Our target is a short-chain dehydrogenase/reductase family oxidoreductase from Bacillota.

Target sequence: MNPTNRAALVTGSSRGIGRAIAAQLAREGYAVGINYYERRDKAEELAAQLAREGCRALAVQADVSKRDEVNAMVKTVEDTFGPISVLVNNAGVAGQALFQDVTDALWERYFAVNLNGARNTIQAVLPHMLHEKAGVIVNISSIWGQHGASCEVTYSCTKHALIGLTRSLAMELAPSGIRVNCVAPGVIDTDMVQVLGPEVLHDLAEQTPLGRLGTPQDIANAVAFLASEKASFITGQVLTVDGAFVG

Starting minibinder: MSAFTEQILRFQEVYLMMGLASLEEIIEAARETAELFMKDPDLTPEEKELLQKMADFIIKEYEEELANQ

Predicted complex (target, then binder):
Amino acid sequence: MNPTNRAALVTGSSRGIGRAIAAQLAREGYAVGINYYERRDKAEELAAQLAREGCRALAVQADVSKRDEVNAMVKTVEDTFGPISVLVNNAGVAGQALFQDVTDALWERYFAVNLNGARNTIQAVLPHMLHEKAGVIVNISSIWGQHGASCEVTYSCTKHALIGLTRSLAMELAPSGIRVNCVAPGVIDTDMVQVLGPEVLHDLAEQTPLGRLGTPQDIANAVAFLASEKASFITGQVLTVDGAFVG
Amino acid sequence: MSAFTEQILRFQEVYLMMGLASLEEIIEAARETAELFMKDPDLTPEEKELLQKMADFIIKEYEEELANQ
């Protein structure tokens, strides 16, 4: 075990899938930067929980669309825990609009967070990863990054672009020992989905050949696998984690 | 993929994957999604009612958090 230089950063990780990813990486021995924007209370609650488990974690505020804030966040994590060896880009924004109603501001907001946010974090962590000739980047995508989506044209464009970024960086960074992959979640069982009632939940589970809905932990396990040495020959891939859901 | 399942995944994006959005942005995204699916001819009235329950859940949860800031 390398006790000193196993730091990870997970963006947008105060709640949801990002929270599960940050917790899993911490429990596997990473010192984890928990990035939040507004939910300091949730991010600090997670860090405290992980500390009680004997893990190392730090809540760090940043808007990933702002390069200076990202640079400050990465410096804070690296000053505290050492070089970041695993970066997970999970921060995002989403929503629907008819394309004819998409304003410049909405378009720019989606790209600034969903694509440029990943660019900003990647560029901030790369100097140490290149120096070490080792690193892992995992981008959290969506099925809308591989398929068109009515009323989500802007969002889908940003998720398609994120897959393009993943594939191009994987090619460029592989000689430096850096792997770059995407994870695309399927339907996840949450409090929100539970409001649909047991009959709908049963139907969704029956549409999933593995016989159940996914969980945030299923996504976290996939990310942790891609970050591990067992995935050492896996780069440039989009891994769909959906139990073979057929729709 | 059915229109109903597609909307479940879109609410999942709002609920689980908007980790950078403000609470107001999450609430507004849920409202805008609901306005659009109410006009979707590929959804039955029963499906629209269920999807509205999802939207209401998200809105209520985040309005409560906003009031407590």

Every structure and outcome here is computed by a prediction model, not measured, and real binding may differ.

## Design 1: position 13

E to I at position 13 in the binder is predicted to leave binding as is. The glutamate, in the first helix, hydrogen-bonds to the target's S142 and W144 and lies against Y155, but sits near the negative E152. Isoleucine keeps only the Y155 contact, so lost bonds and relieved repulsion may cancel.

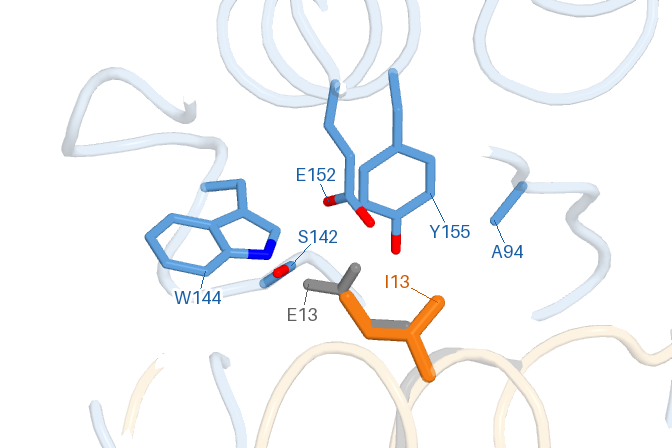
E to I at position 13, with the old side chain gray, the new one orange, and target residues including S142, W144, E152 and Y155 blue. The close-ups each come from a single predicted structure, whose polar contacts are dashed; only those that persist from model to model count as bonds in the text.

## Design 2: position 57

One would expect F to W at position 57 to bind about as tightly as the baseline. In the third helix, either ring rests on the target's D191, M192 and V195, and the larger one finds no new partner.

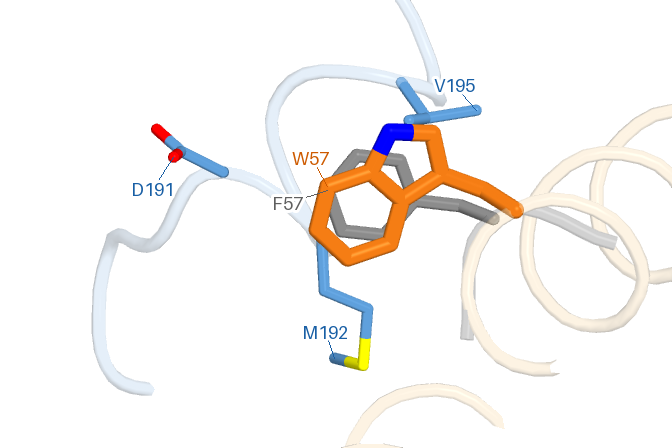
F to W at position 57, with target D191, M192 and V195.

## Design 3: position 58

Now, when it comes to I to S at position 58, predicted binding stays where it was. Isoleucine leans on the target's M192, which serine hardly reaches. The binder's F11, Y15, M54 and F57 also cover that methionine, perhaps making this contact dispensable.

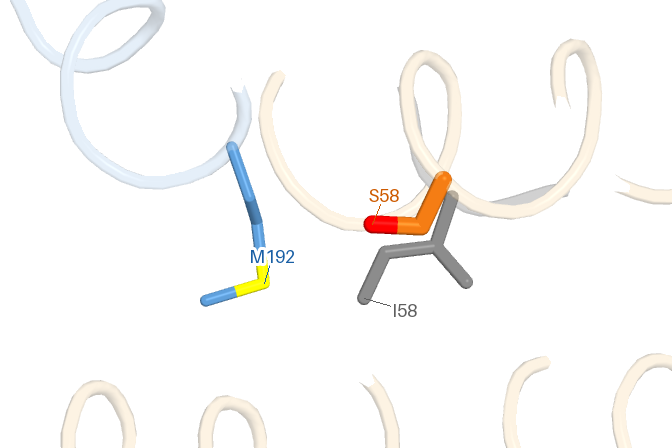
I to S at position 58, with target M192.

## Design 4: positions 4 and 13

Here we pair F to L at position 4 with E to D at position 13, and honestly, the prediction looks like a wash. Leucine gives up phenylalanine's contact with the target's V200. The shorter acid loses its hydrogen bond to target S142 but keeps the one to W144, and remains near E152.

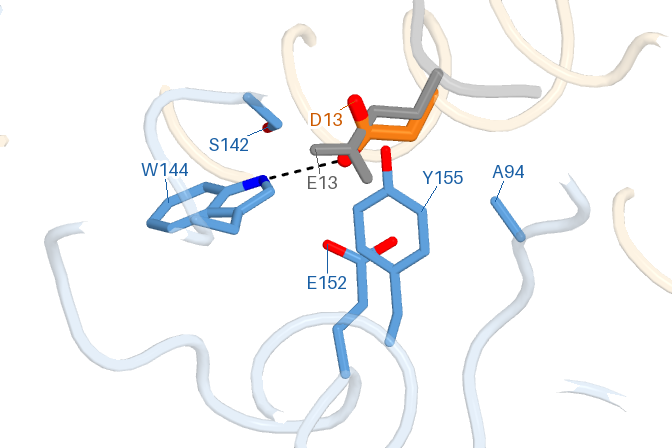
E to D at position 13, with target S142, W144, E152 and Y155.

## Design 5: position 10

Per the model, R to L at position 10 probably does not alter affinity. This first-helix arginine forms a salt bridge with the target's E152 and hydrogen-bonds to Q96 and the S150 backbone. Leucine simply lies against Q96 and E152, so those polar links seem to bring little net benefit.

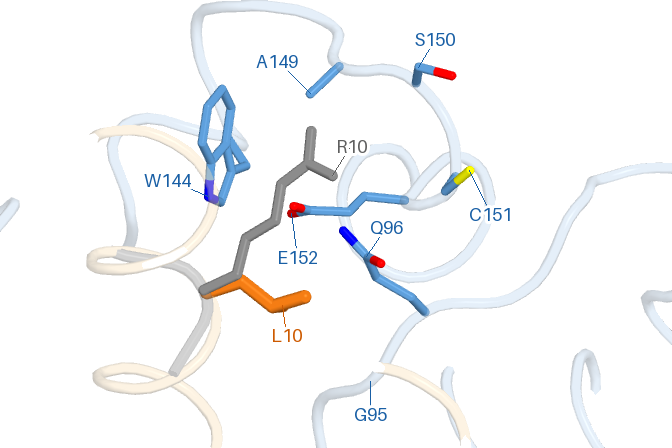
R to L at position 10, with target residues including Q96, S150 and E152.

## Design 6: position 65

E to Q at position 65, late in the third helix, is expected to leave binding unchanged. A salt bridge with the target's R39 becomes a hydrogen bond with some packing, apparently a fair trade.

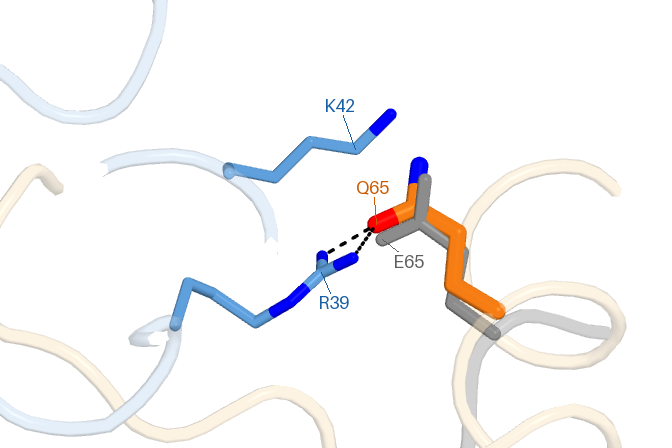
E to Q at position 65, with target R39 and K42.

## Design 7: position 62

One would expect Y to F at position 62 to bind more tightly than the baseline. Tyrosine only grazes the target's R15, while phenylalanine settles against both R15 and R39. The binder's Y15 also gains a backbone hydrogen bond to target R15. Dropping the hydroxyl may let this third-helix ring fit closer to the long arginine side chains. We carry the swap forward.

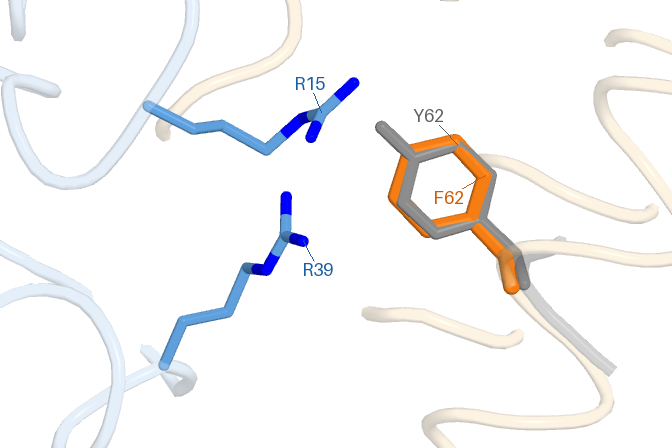
Y to F at position 62, with target R15 and R39.

## Design 8: position 69

With Q to R at position 69, computed binding holds steady. Glutamine scarcely meets the target's E38, and arginine makes a salt bridge with it. At the binder's very end, that pairing may be too mobile to matter, and we keep the baseline.

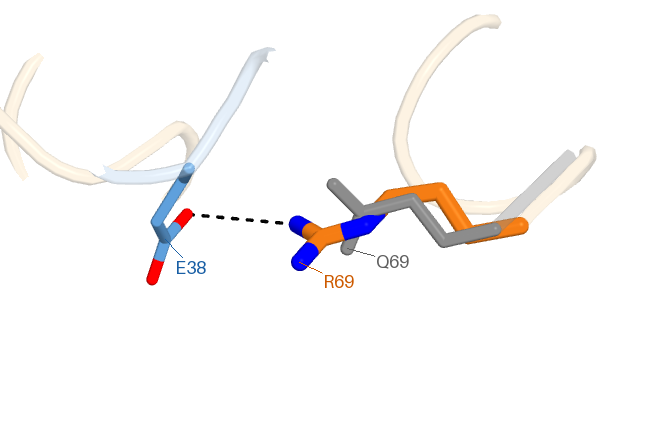
Q to R at position 69, with target E38.

## Design 9: positions 10 and 33

Next come R to D at position 10 and T to Q at position 33, and the pair looks like an improvement in the prediction. Aspartate hydrogen-bonds to the target's Q96 and W144, although it replaces the E152 salt bridge with a like-charge encounter. The binder's E13 shifts a hydrogen bond from target W144 to Y155. In the second helix, glutamine rests on target Q96 as threonine did.

The rearranged hydrogen bonds might explain the gain, but we cannot credit either swap alone. Both join the baseline.

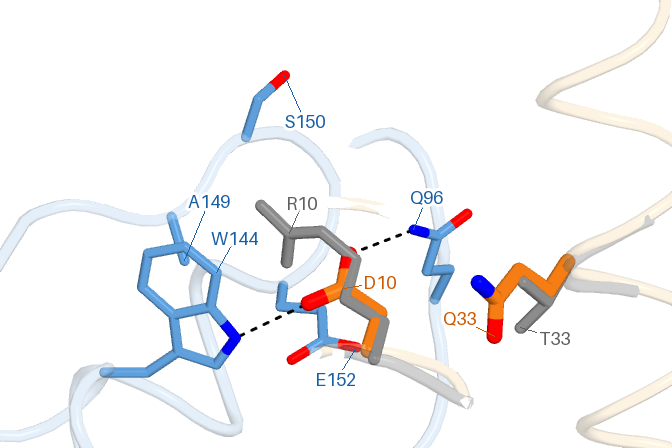
R to D at position 10 and T to Q at position 33, with target residues including Q96, W144 and E152.

## Design 10: position 36

According to the model, L to K at position 36 probably lowers affinity. This second-helix leucine nestles against the target's Q96, A97, L98 and C151, and lysine retains only Q96. A charged tip likely suits this largely nonpolar patch poorly, so leucine stays.

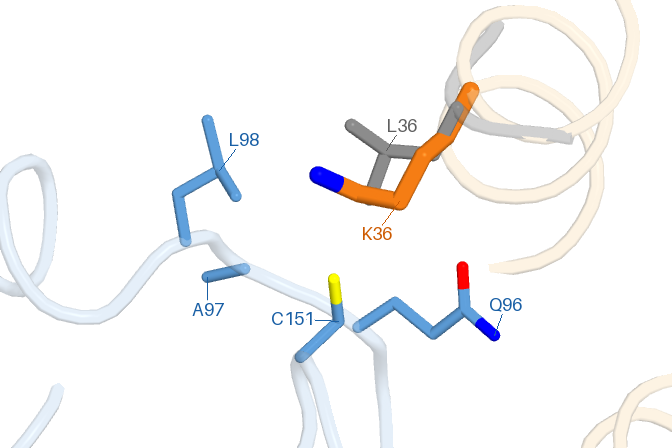
L to K at position 36, with target Q96, A97, L98 and C151.

## Design 11: position 6

E to A at position 6 in the binder leaves predicted binding as is. Both residues touch the target's W144 from the first helix, suggesting that the contact needs neither length nor charge.

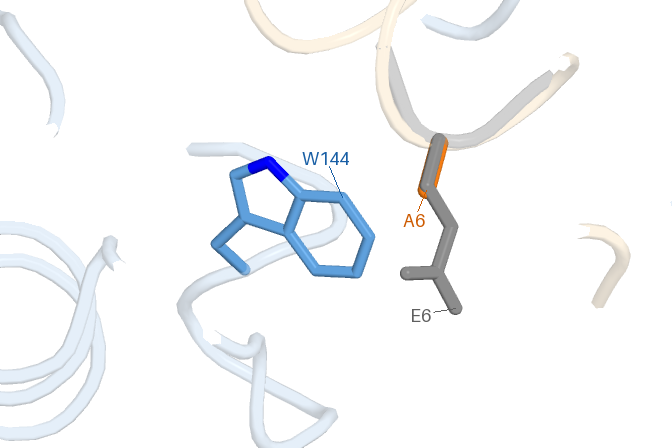
E to A at position 6, with target W144.

## Design 12: position 20

One would expect L to A at position 20 to bind far more tightly than the baseline. Leucine, in the loop after the first helix, reaches the target's Y37, D63 and V113. Alanine gives those up and sits against A91 and G92, while its backbone hydrogen-bonds to the G92 backbone and to R109.

The likely lesson is that a small side chain lets the loop seat closely enough for its main chain to engage. This becomes the baseline.

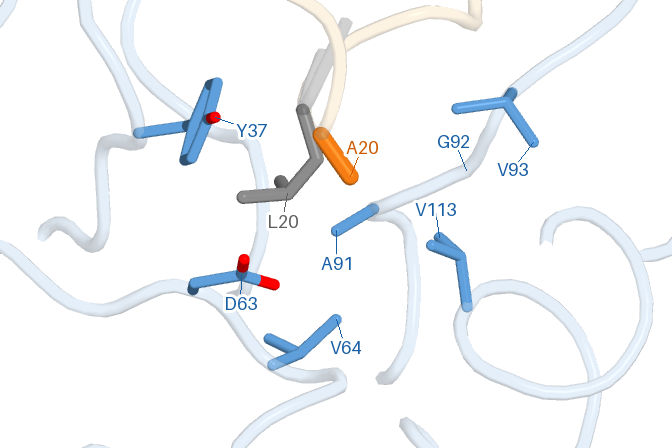
L to A at position 20, with target residues including Y37, D63, A91, G92 and V113.

## Design 13: position 6

As for E to K at position 6, modelled binding stays put. Lysine keeps the contact with the target's W144, reaches A149 and S150, and hydrogen-bonds to the S150 backbone. With acid, base and alanine all faring alike, this position seems permissive.

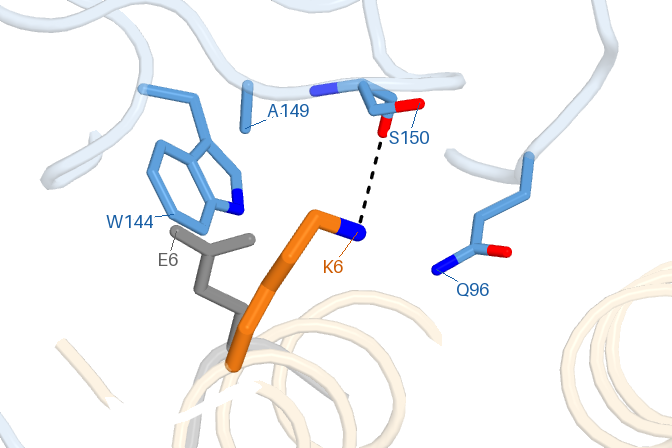
E to K at position 6, with target Q96, W144, A149 and S150.

## Design 14: position 22

Honestly, S to T at position 22 looks like a draw in the model. This loop serine just brushes the target's Y37 and E38. Threonine, with its extra methyl group, sits against both, but apparently adds too little to count.

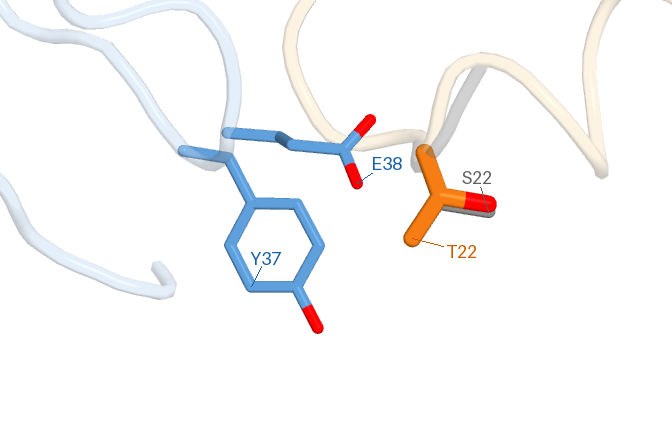
S to T at position 22, with target Y37 and E38.

## Design 15: positions 5 and 36

Per the model, T to V at position 5 together with L to F at position 36 probably reduces affinity. Valine still touches the target's F245, and phenylalanine keeps all of leucine's partners. Elsewhere, the binder's Q7 loses its hydrogen bond to target Q96, and M54 loses touch with target V193. The larger ring might nudge the helices, but the contacts don't tell us which swap is responsible. We keep neither.

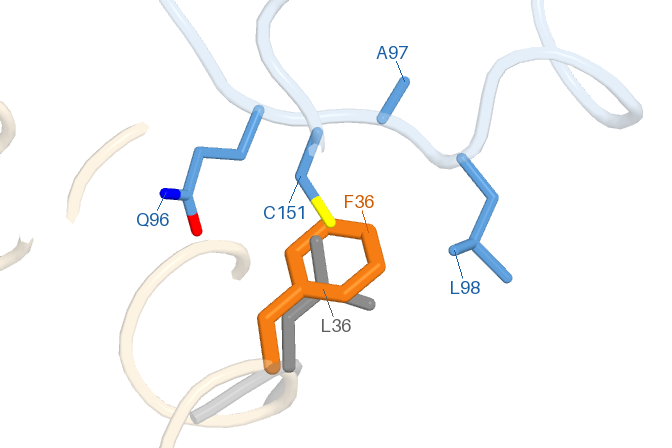
L to F at position 36, with target Q96, A97, L98 and C151.

## Design 16: positions 50 and 61

L to F at position 50 plus E to R at position 61, both in the third helix, is predicted to weaken binding greatly. Phenylalanine keeps leucine's contact with the target's L196 and adds V200. At 61, the salt bridge to target R15 disappears, and arginine finds no lasting partner. Repulsion between the arginines or crowding by the ring could be at work, and this design cannot separate them. The baseline stands.

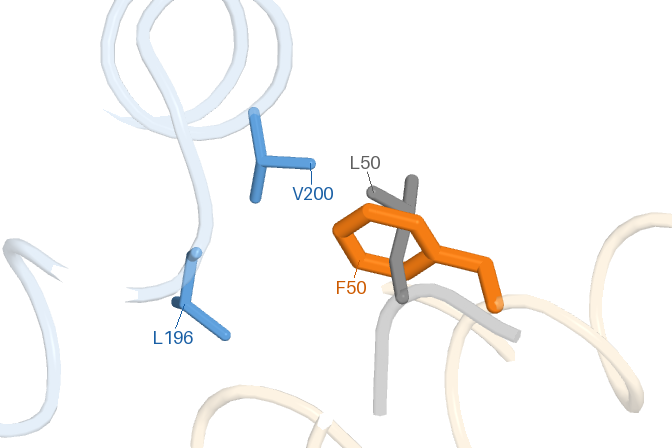
L to F at position 50, with target L196 and V200.

## Design 17: position 61

One would expect E to Q at position 61 to bind about as tightly as the baseline. Glutamine also loses the salt bridge, only skimming the target's R15 and D191, while the binder's Y15 gains a hydrogen bond to D191. So the missing bridge alone probably doesn't explain the previous design's large drop.

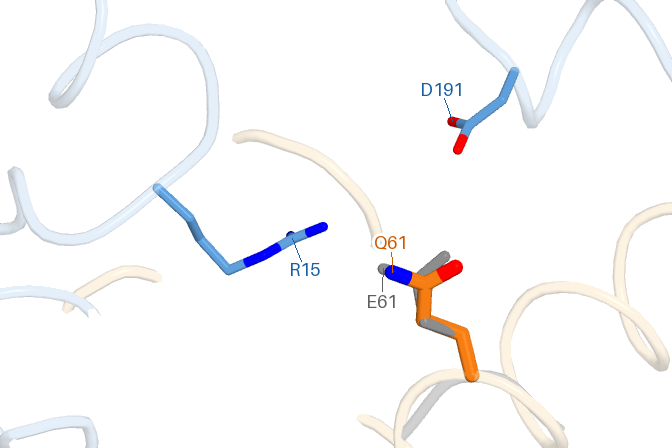
E to Q at position 61, with target R15 and D191.

## What the target wants

The best overall is design 12, with a confidently modelled interface and predicted binding far better than at the start. It carries Y to F at position 62, R to D at position 10, T to Q at position 33 and L to A at position 20.

Final minibinder: MSAFTEQILDFQEVYLMMGAASLEEIIEAAREQAELFMKDPDLTPEEKELLQKMADFIIKEFEEELANQ

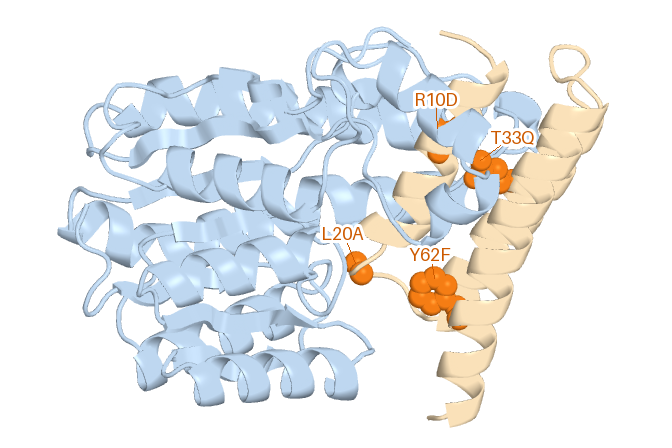
The final complex, with the target pale blue, the binder pale orange and the side chains changed from the start as orange spheres.

The predictions most clearly favor a small residue at binder position 20, with the loop backbone bonded to the target's G92 and R109. They also favor phenylalanine at 62 against target R15, leucine at 36 on the patch around target L98 and C151, and aspartate at 10 combined with glutamine at 33 around target Q96.

Much of the remaining interface is nonpolar. The binder's I8, F11, L50, M54 and F57 cover the target's stretch from M192 to L204, while L9 and L16 meet target V187 and I188, and Q12 bonds to the target backbone there. Most of these positions go untested, so their importance is inferred from contacts.

Binder positions 6, 13, 22, 57, 58, 65 and 69 tolerate the swaps tried, and 61 accepts glutamine. The predictions advise against lysine at 36, against valine at 5 with phenylalanine at 36, and especially against phenylalanine at 50 with arginine at 61. Overall, they seem to favor close fit over added bulk or extra salt bridges.